Engineer: How does a small protein cover a helical surface where hydrophobic side chains lie beside acids and amides? The target is a WXG100 family type VII secretion target from Nocardia, and the binder is an 88-residue minibinder.

Target sequence: MSDEMLYDQATITTLVSDLKEQFGQLTAAGQDMEDAANKLEAAWANNSALEGFQGVHSNWKNEYADSLHTLNQVAIAVENAMQSALGADKKIGDGFGGI

Starting binder: MSREEIEALIEIVELFEEAIGKEIEYKERARRAFREYLESIKGAESKEEKIRRILRFLIEVREVIIEAYKFHIEAYKEILRLYEKLLQ

Folding the sequences together gives this model.
Amino acid sequence: MSDEMLYDQATITTLVSDLKEQFGQLTAAGQDMEDAANKLEAAWANNSALEGFQGVHSNWKNEYADSLHTLNQVAIAVENAMQSALGADKKIGDGFGGI
Amino acid sequence: MSREEIEALIEIVELFEEAIGKEIEYKERARRAFREYLESIKGAESKEEKIRRILRFLIEVREVIIEAYKFHIEAYKEILRLYEKLLQ
């Protein structure tokens, strides 16, 4: 294996590890956001001021979930492609959610 | 509900709307980079060439993710601070 190929593999490994950490931090922040929104809705139950908030929060939740799914699919595809290129017949990546 | 509470709720809604727009933007950039990668890998004939195409793609996607992370974490921290004010 050439020195350039070994360097590229090490760089890829570092990038994947960094992305997994970022994914974990983003996931944790999203859970905090959901918990806080649930607390607000309980504390202000039946308050008409929440009607606009509830719609926007629902849209955010959908877009956020789709963003996490997209990132996870990218991670899985890259891990599988790298293993295939190295001659390994093993799908060991579970995407960013394996943190 | 006080005027200050209404203003904080409006600010939360505005931050959510901005975050939604940014999420759509970053997600589309990541998907475009992935489509370009899928086309580029079709022409890769060696292990070295495939790894290079993967590396280029990962660098581009990482840049998008870091940019998105910086925006969203700061926005979410502000929203959470506003929630705490409303829940006290």
């Amino acid at each position: 294996m050439s020195d350039e190929m070994l360097y590229d593999q090490a760089t890829i490994t570092t990038l994947v590890s960094d992305l997994k950490e970022q994914f974990g931090q983003l996931t944790a922040a999203g859970q905090d956001m959901e918990d806080a929104a649930n607390k607000l809705e309980a504390a202000w139950a039946n308050n008409s001021a929440l009607e606009g908030f509830q719609g926007v929060h629902s849209n955010w939740k959908n877009e956020y979930a789709d963003s996490l799914h997209t990132l996870n699919q990218v991670a899985i595809a890259v891990e599988n492609a790298m293993q295939s290129a190295l001659g390994a017949d093993k799908k060991i990546g579970d995407g960013f959610g394996g943190i | 509900m006080s005027r200050e509470e209404i203003e904080a709720l409006i600010e939360i809604v505005e931050l959510f709307e901005e975050a939604i727009g940014k999420e759509i933007e970053y997600k589309e950039r990541a998907r475009r980079a992935f489509r370009e990668y899928l086309e580029s890998i079709k022409g890769a004939e060696s292990k070295e060439e495939k790894i290079r195409r993967i590396l280029r793609f990962l660098i581009e996607v990482r840049e998008v993710i870091i940019e998105a992370y910086k925006f969203h974490i700061e926005a979410y921290k502000e929203i959470l601070r506003l929630y705490e004010k409303l829940l006290q």

Analyst: Every structure and binding effect discussed here is predicted, not measured. Each mutant is built on and compared with the template, the best design so far.

Engineer: Before I order Lys27Gln, does it hurt binding?

Analyst: Yes, predicted binding suffers. In binder helix 1, Lys27 forms salt bridges with target Glu63 and Asp66. The mutant cannot be placed reliably, plausibly because neutral glutamine gives up that charge pairing.

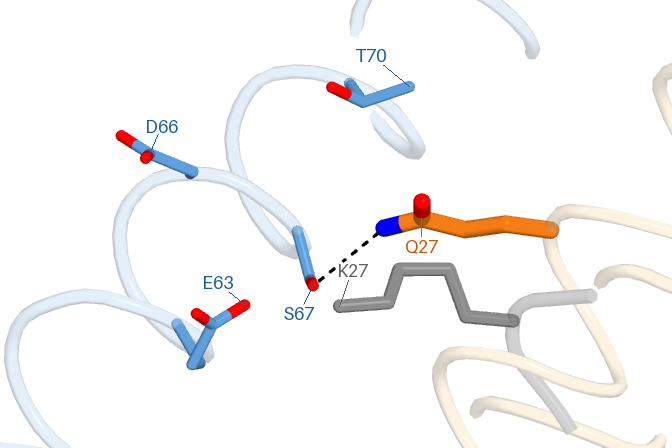
Lys27Gln, old side chain gray and new orange, with target Glu63, Asp66, Ser67 and Thr70 in blue. Each close-up shows one of several predicted models, with close polar atoms joined by dashes; a bond that most other predictions lack is treated as absent in the text.

Engineer: Would you expect Phe34Glu to help engagement?

Analyst: Yes, it should help greatly, and it becomes the template. In helix 1, phenylalanine touches target Ala77, while glutamate reaches Val74 too. Binder Tyr37 gains target Ala81, though binder Arg31 loses its salt bridge to target Asp66. Glutamate's methylenes may fit this small patch while its charge stays in water.

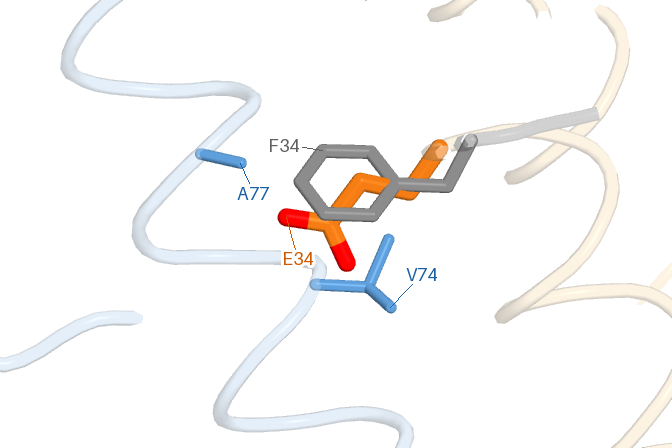
Phe34Glu beside target Val74 and Ala77.

Engineer: Is Phe57Tyr expected to keep, gain or lose binding?

Analyst: It is likely to lose a great deal. This helix 2 ring keeps target Val74 and Val78 but loses Ala77. The added hydroxyl may be hard to accommodate against nonpolar side chains.

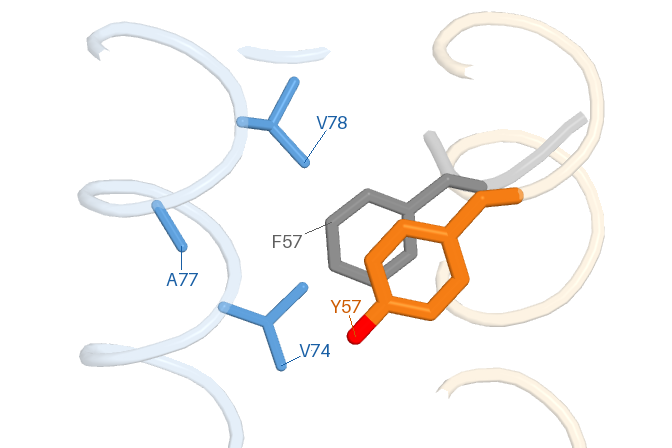
Phe57Tyr with target Val74, Ala77 and Val78.

Engineer: Should Glu34Asp leave binding intact, or change it?

Analyst: Expect a large change for the worse. Aspartate only grazes target Val74 and Ala77, and binder Glu23 loses its hydrogen bond to target Trp60. With the same charge and one methylene less, reach seems to matter.

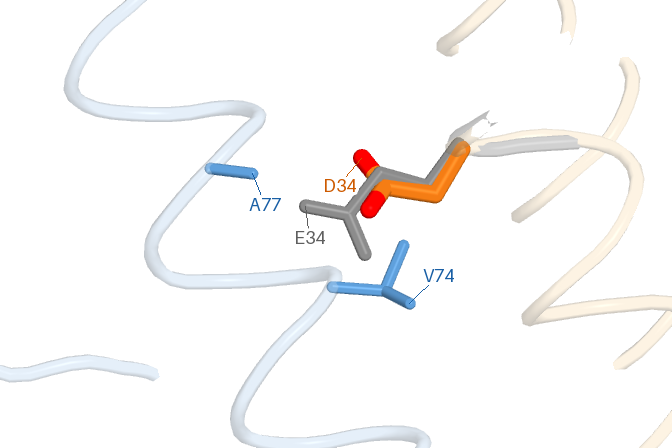
Glu34Asp beside target Val74 and Ala77.

Engineer: If I introduce Leu58Pro, what happens to binding?

Analyst: Predicted binding drops sharply. Binder Leu58 nestles against target Ile12, Leu15, Val16 and Val78, whereas the mutant has no dependable bound arrangement. Proline lacks a backbone NH, so it probably disrupts helix 2 as well as removing hydrophobic bulk.

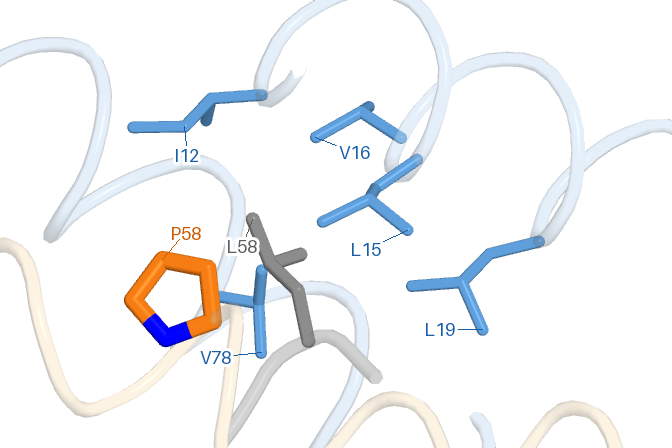
Leu58Pro among target Ile12, Leu15, Val16, Leu19 and Val78.

Engineer: Is binding diminished in Glu34Asp/Leu55Ile/Leu86Ser?

Analyst: Yes, greatly, in the prediction. Binder Asp34 and Ser86 make no lasting contact, giving up target Val74 and Ala77, and Leu40 and Trp44, respectively. Binder Ile55 keeps target Ile12 but trades Asp8 and Thr11 for Tyr7. Glu34Asp is damaging alone, so the others' share is unclear.

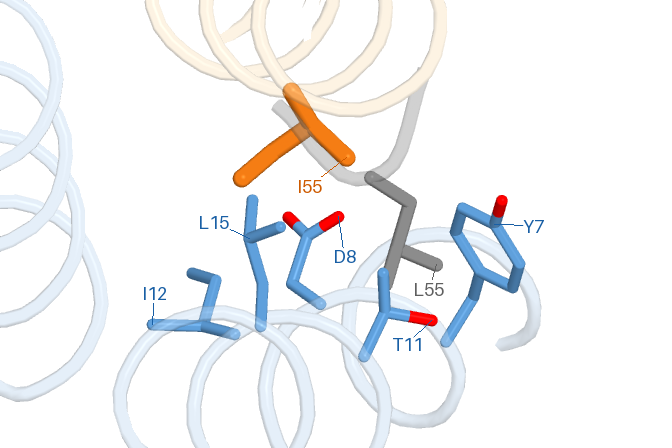
Leu55Ile with target Tyr7, Asp8, Thr11, Ile12 and Leu15.

Engineer: Before Leu86Phe goes on the order sheet, does it hurt binding?

Analyst: No, it is predicted to help, and the template takes it on. Near the end of helix 2, both side chains meet target Leu40 and Trp44, but the ring may cover them more fully. Binder Ile65 also picks up target Phe23.

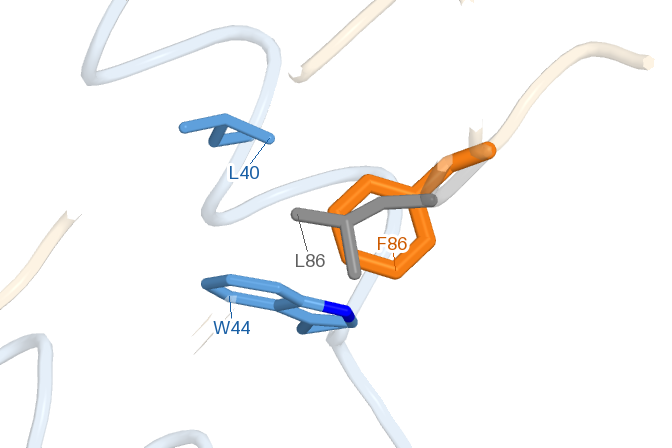
Leu86Phe beside target Leu40 and Trp44.

Engineer: Would Leu9Gly/Glu23Arg/Ile73Leu help the binder engage?

Analyst: No, it should hinder engagement severely. Binder Leu9 rests on target Trp44 and Ala49, while glycine only brushes Trp44. Binder Arg23 lacks glutamate's hydrogen bond to target Trp60, whose indole NH needs an acceptor. Binder position 73 loses target Ala29. No single change can be blamed.

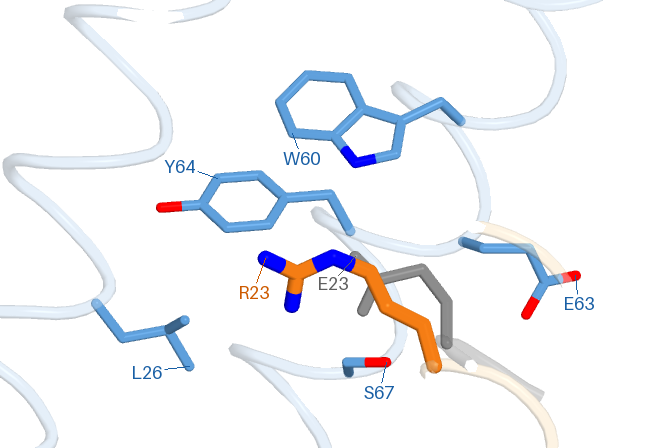
Glu23Arg with target Trp60, Glu63, Tyr64 and Ser67.

Engineer: Is Arg62Leu likely to keep, gain or lose binding?

Analyst: It is predicted to lose heavily. In helix 2, leucine keeps target Leu19 and adds Gln22 and Phe23, but the binder shifts, and its Leu9 and Ile12 lose distant contacts. Arginine's charged tip may help set the binder's alignment.

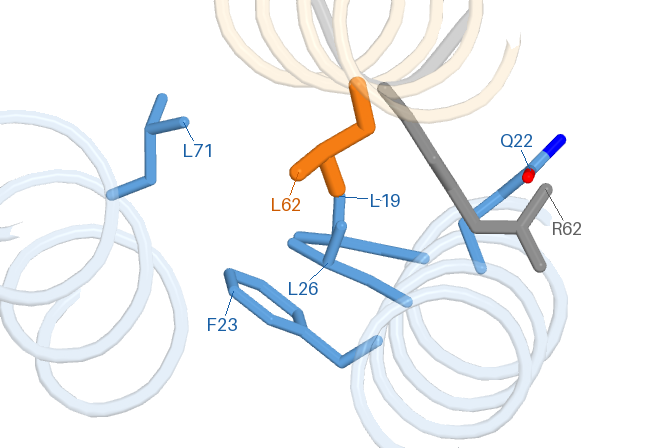
Arg62Leu, with the old binder overlaid on the new pose, near target Leu19, Gln22 and Phe23.

Engineer: Should I expect Ile65Val to leave binding intact?

Analyst: No, expect it to worsen. In binder helix 2, Ile65 touches target Gln22, Phe23 and Phe96; valine exchanges Phe96 for Leu19 and Leu26. Those contacts do not clearly explain the decline.

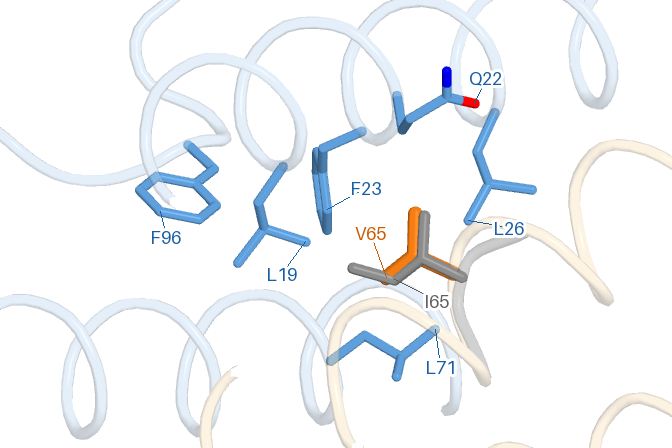
Ile65Val among target Leu19, Gln22, Phe23, Leu26 and Phe96.

Engineer: Suppose I introduce Arg31Glu/Ile65Met/Phe86Leu. What happens?

Analyst: Modelled binding decreases steeply. Binder position 31 loses target Thr70, and its new negative charge may be repelled by nearby target acids. Binder Met65 moves to target Leu19 and Leu71, while binder Leu86 retains target Leu40 and Trp44. Their effects cannot be separated here.

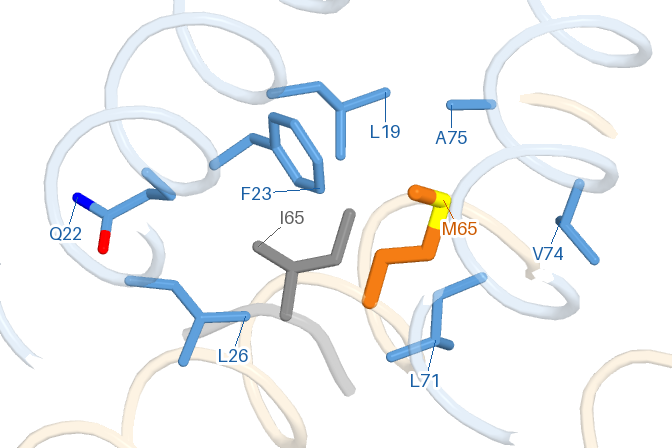
Ile65Met with target Leu19, Gln22, Phe23 and Leu71.

Engineer: Is binding diminished with Glu48Arg?

Analyst: No, it is predicted to be about the same, so the template stays. Early in helix 2, contact with target Met5 gives way to a salt bridge with target Glu4, apparently an even trade.

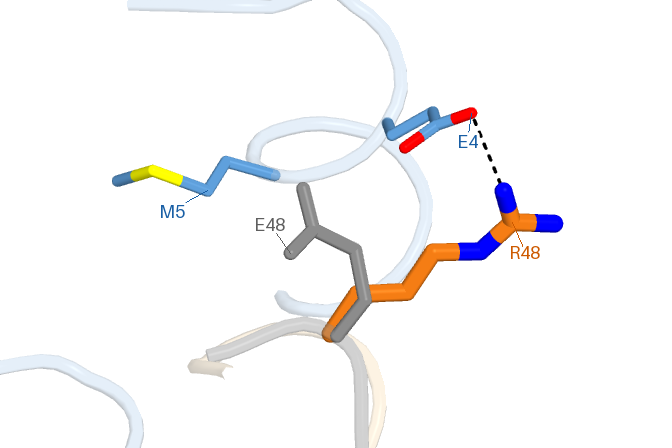
Glu48Arg beside target Glu4 and Met5.

Engineer: Before I order Glu48Leu, would binding suffer?

Analyst: Yes, badly, by prediction. Leucine leaves target Met5 for Glu4 and Asp8, and binder Glu23 loses its hydrogen bond to target Trp60. Since either charge is tolerated here, the position may need a polar side chain.

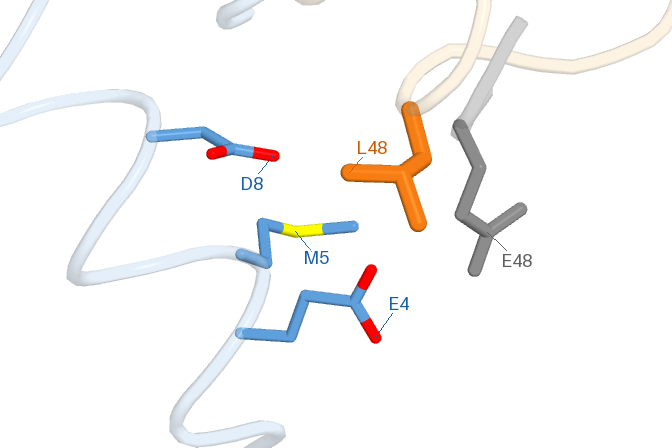
Glu48Leu with target Glu4, Met5 and Asp8.

Engineer: Would you expect Glu34Asp/Glu48Val/Phe57Met to help?

Analyst: No, it should greatly hinder engagement. No trustworthy complex emerges, so the new contacts are unknown. In the template, binder Glu34 and Phe57 share target Val74 and Ala77, and binder Glu48 touches target Met5. Disturbing both regions may compound the cost of aspartate.

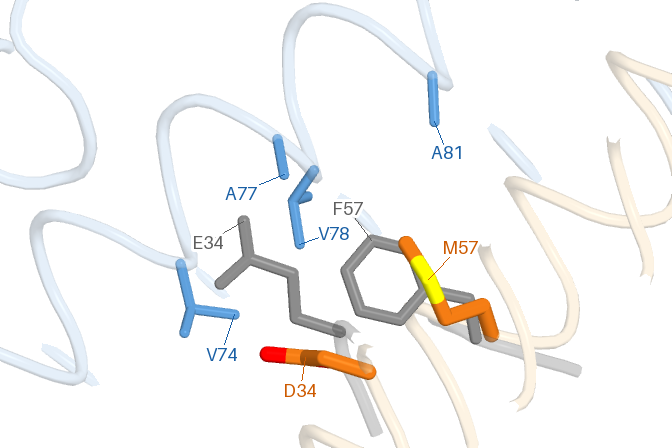
Phe57Met and Glu34Asp, overlaid on the earlier design's pose, with target Val74, Ala77, Val78 and Ala81.

Engineer: Does Tyr83Trp stand to keep, gain or lose binding?

Analyst: It is likely to lose binding. Both rings, late in helix 2, lie against target Lys39, Leu40 and Ala43, so local contacts offer no explanation. Binder Leu9 moves from target Trp44 to Leu50 and Phe53, suggesting that the bulkier ring disturbs neighboring packing.

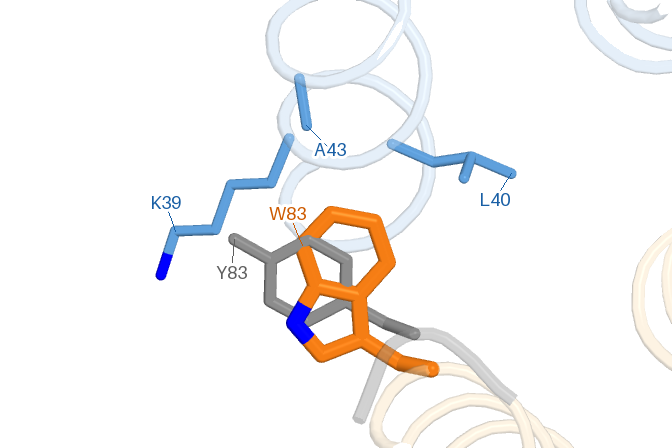
Tyr83Trp beside target Lys39, Leu40 and Ala43.

Engineer: Should Ala30Gly/Tyr69Lys/Phe86Leu leave binding intact, or change it?

Analyst: Expect a change for the better, making this the template. In binder helix 2, Tyr69 lies against target Gln25, Leu26 and Ala29. Lysine keeps the first two and donates hydrogen bonds to target Gln22 and Gln25. Binder position 30 only skims target Leu71 and Val74 either way, and binder Leu86 keeps target Trp44 but loses Leu40. The hydrogen bonds are a plausible cause, though no mutant isolates them.

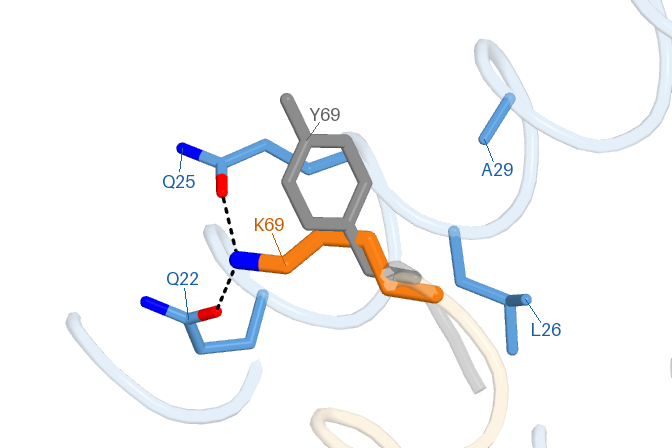
Tyr69Lys with target Gln22, Gln25, Leu26 and Ala29.

Engineer: What happens if I introduce Lys27His/Glu34Tyr/Ala68Glu?

Analyst: Computed binding falls sharply. Binder His27 hydrogen-bonds to target Thr70 but forfeits the salt bridges to Glu63 and Asp66. Binder Tyr34 presses on target Val74 and Ala77, which glutamate now only grazes, and binder Glu68 keeps target Leu26 while adding a hydrogen bond to Ser67. The lost charge pairing may outweigh these additions, consistent with Lys27Gln.

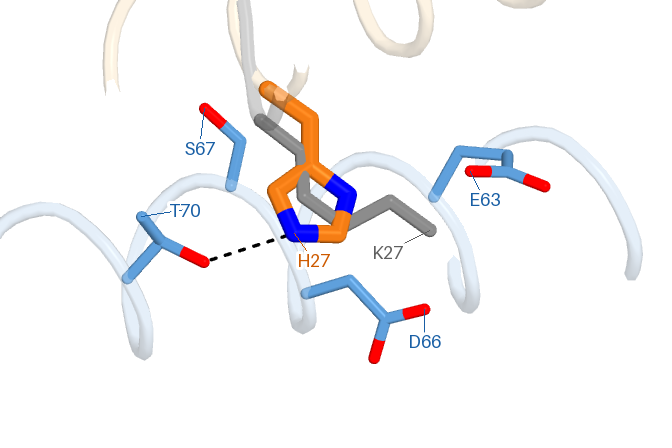
Lys27His beside target Glu63, Asp66, Ser67 and Thr70.

Engineer: Is binding diminished in Ile12Leu/Ile20Phe/Lys47Glu?

Analyst: No, predicted binding is essentially unchanged, and the template stays. Binder Leu12 keeps target Leu40 and Phe53, binder Phe20 trades target Trp60 for Glu63, and binder Glu47 swaps target Asp89 for Met5. The changes may be individually mild or may cancel.

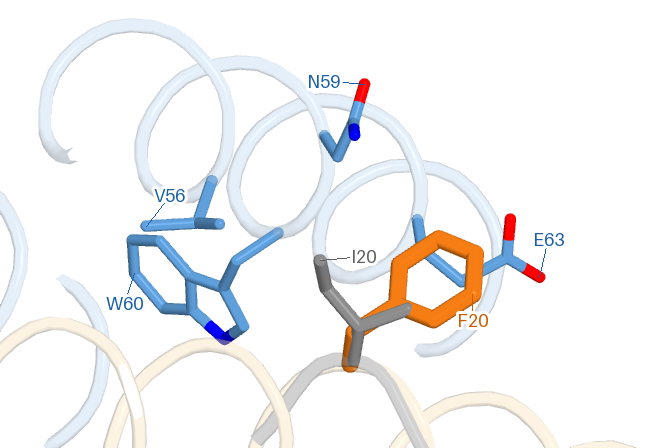
Ile20Phe with target Val56, Asn59, Trp60 and Glu63.

Engineer: Which design comes out best overall?

Analyst: The one carrying Ala30Gly/Phe34Glu/Tyr69Lys, with position 86 back to leucine. It is predicted to bind far better than the start, with a confidently modelled interface.

Final binder: MSREEIEALIEIVELFEEAIGKEIEYKERGRRAEREYLESIKGAESKEEKIRRILRFLIEVREVIIEAKKFHIEAYKEILRLYEKLLQ

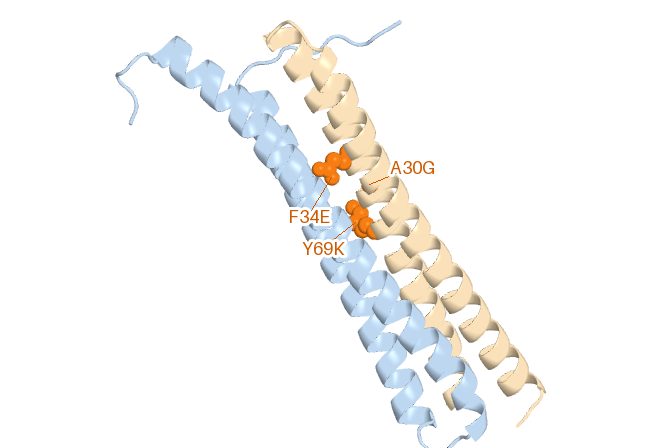
The final complex, target pale blue and binder pale orange, with side chains that differ from the start as orange spheres.

Engineer: What does this target want from a binder?

Analyst: The predictions favor a hydrophobic face with well-placed polar partners. Binder Phe57 and Leu58 cover the patch around target Val78, binder Ile65 meets target Phe23, and binder Tyr83 meets target Leu40. Binder Phe16, never varied, sits among target Met33, Phe53 and Trp60. At binder position 86, phenylalanine is favored as a single change, though leucine serves in the best design.

Among the binder's polar residues, they favor Lys27 opposite target Glu63 and Asp66, glutamate at 34, arginine at 62 and either glutamate or arginine at 48. Less directly, they support an acceptor at 23 for target Trp60 and lysine at 69 for target Gln22 and Gln25.

They disfavor removing the binder's charge at 27, shortening 34 or 65, adding a hydroxyl at 57, enlarging 83, and placing proline at 58 or leucine at 48 or 62. Extra local contacts alone do not ensure better predicted binding.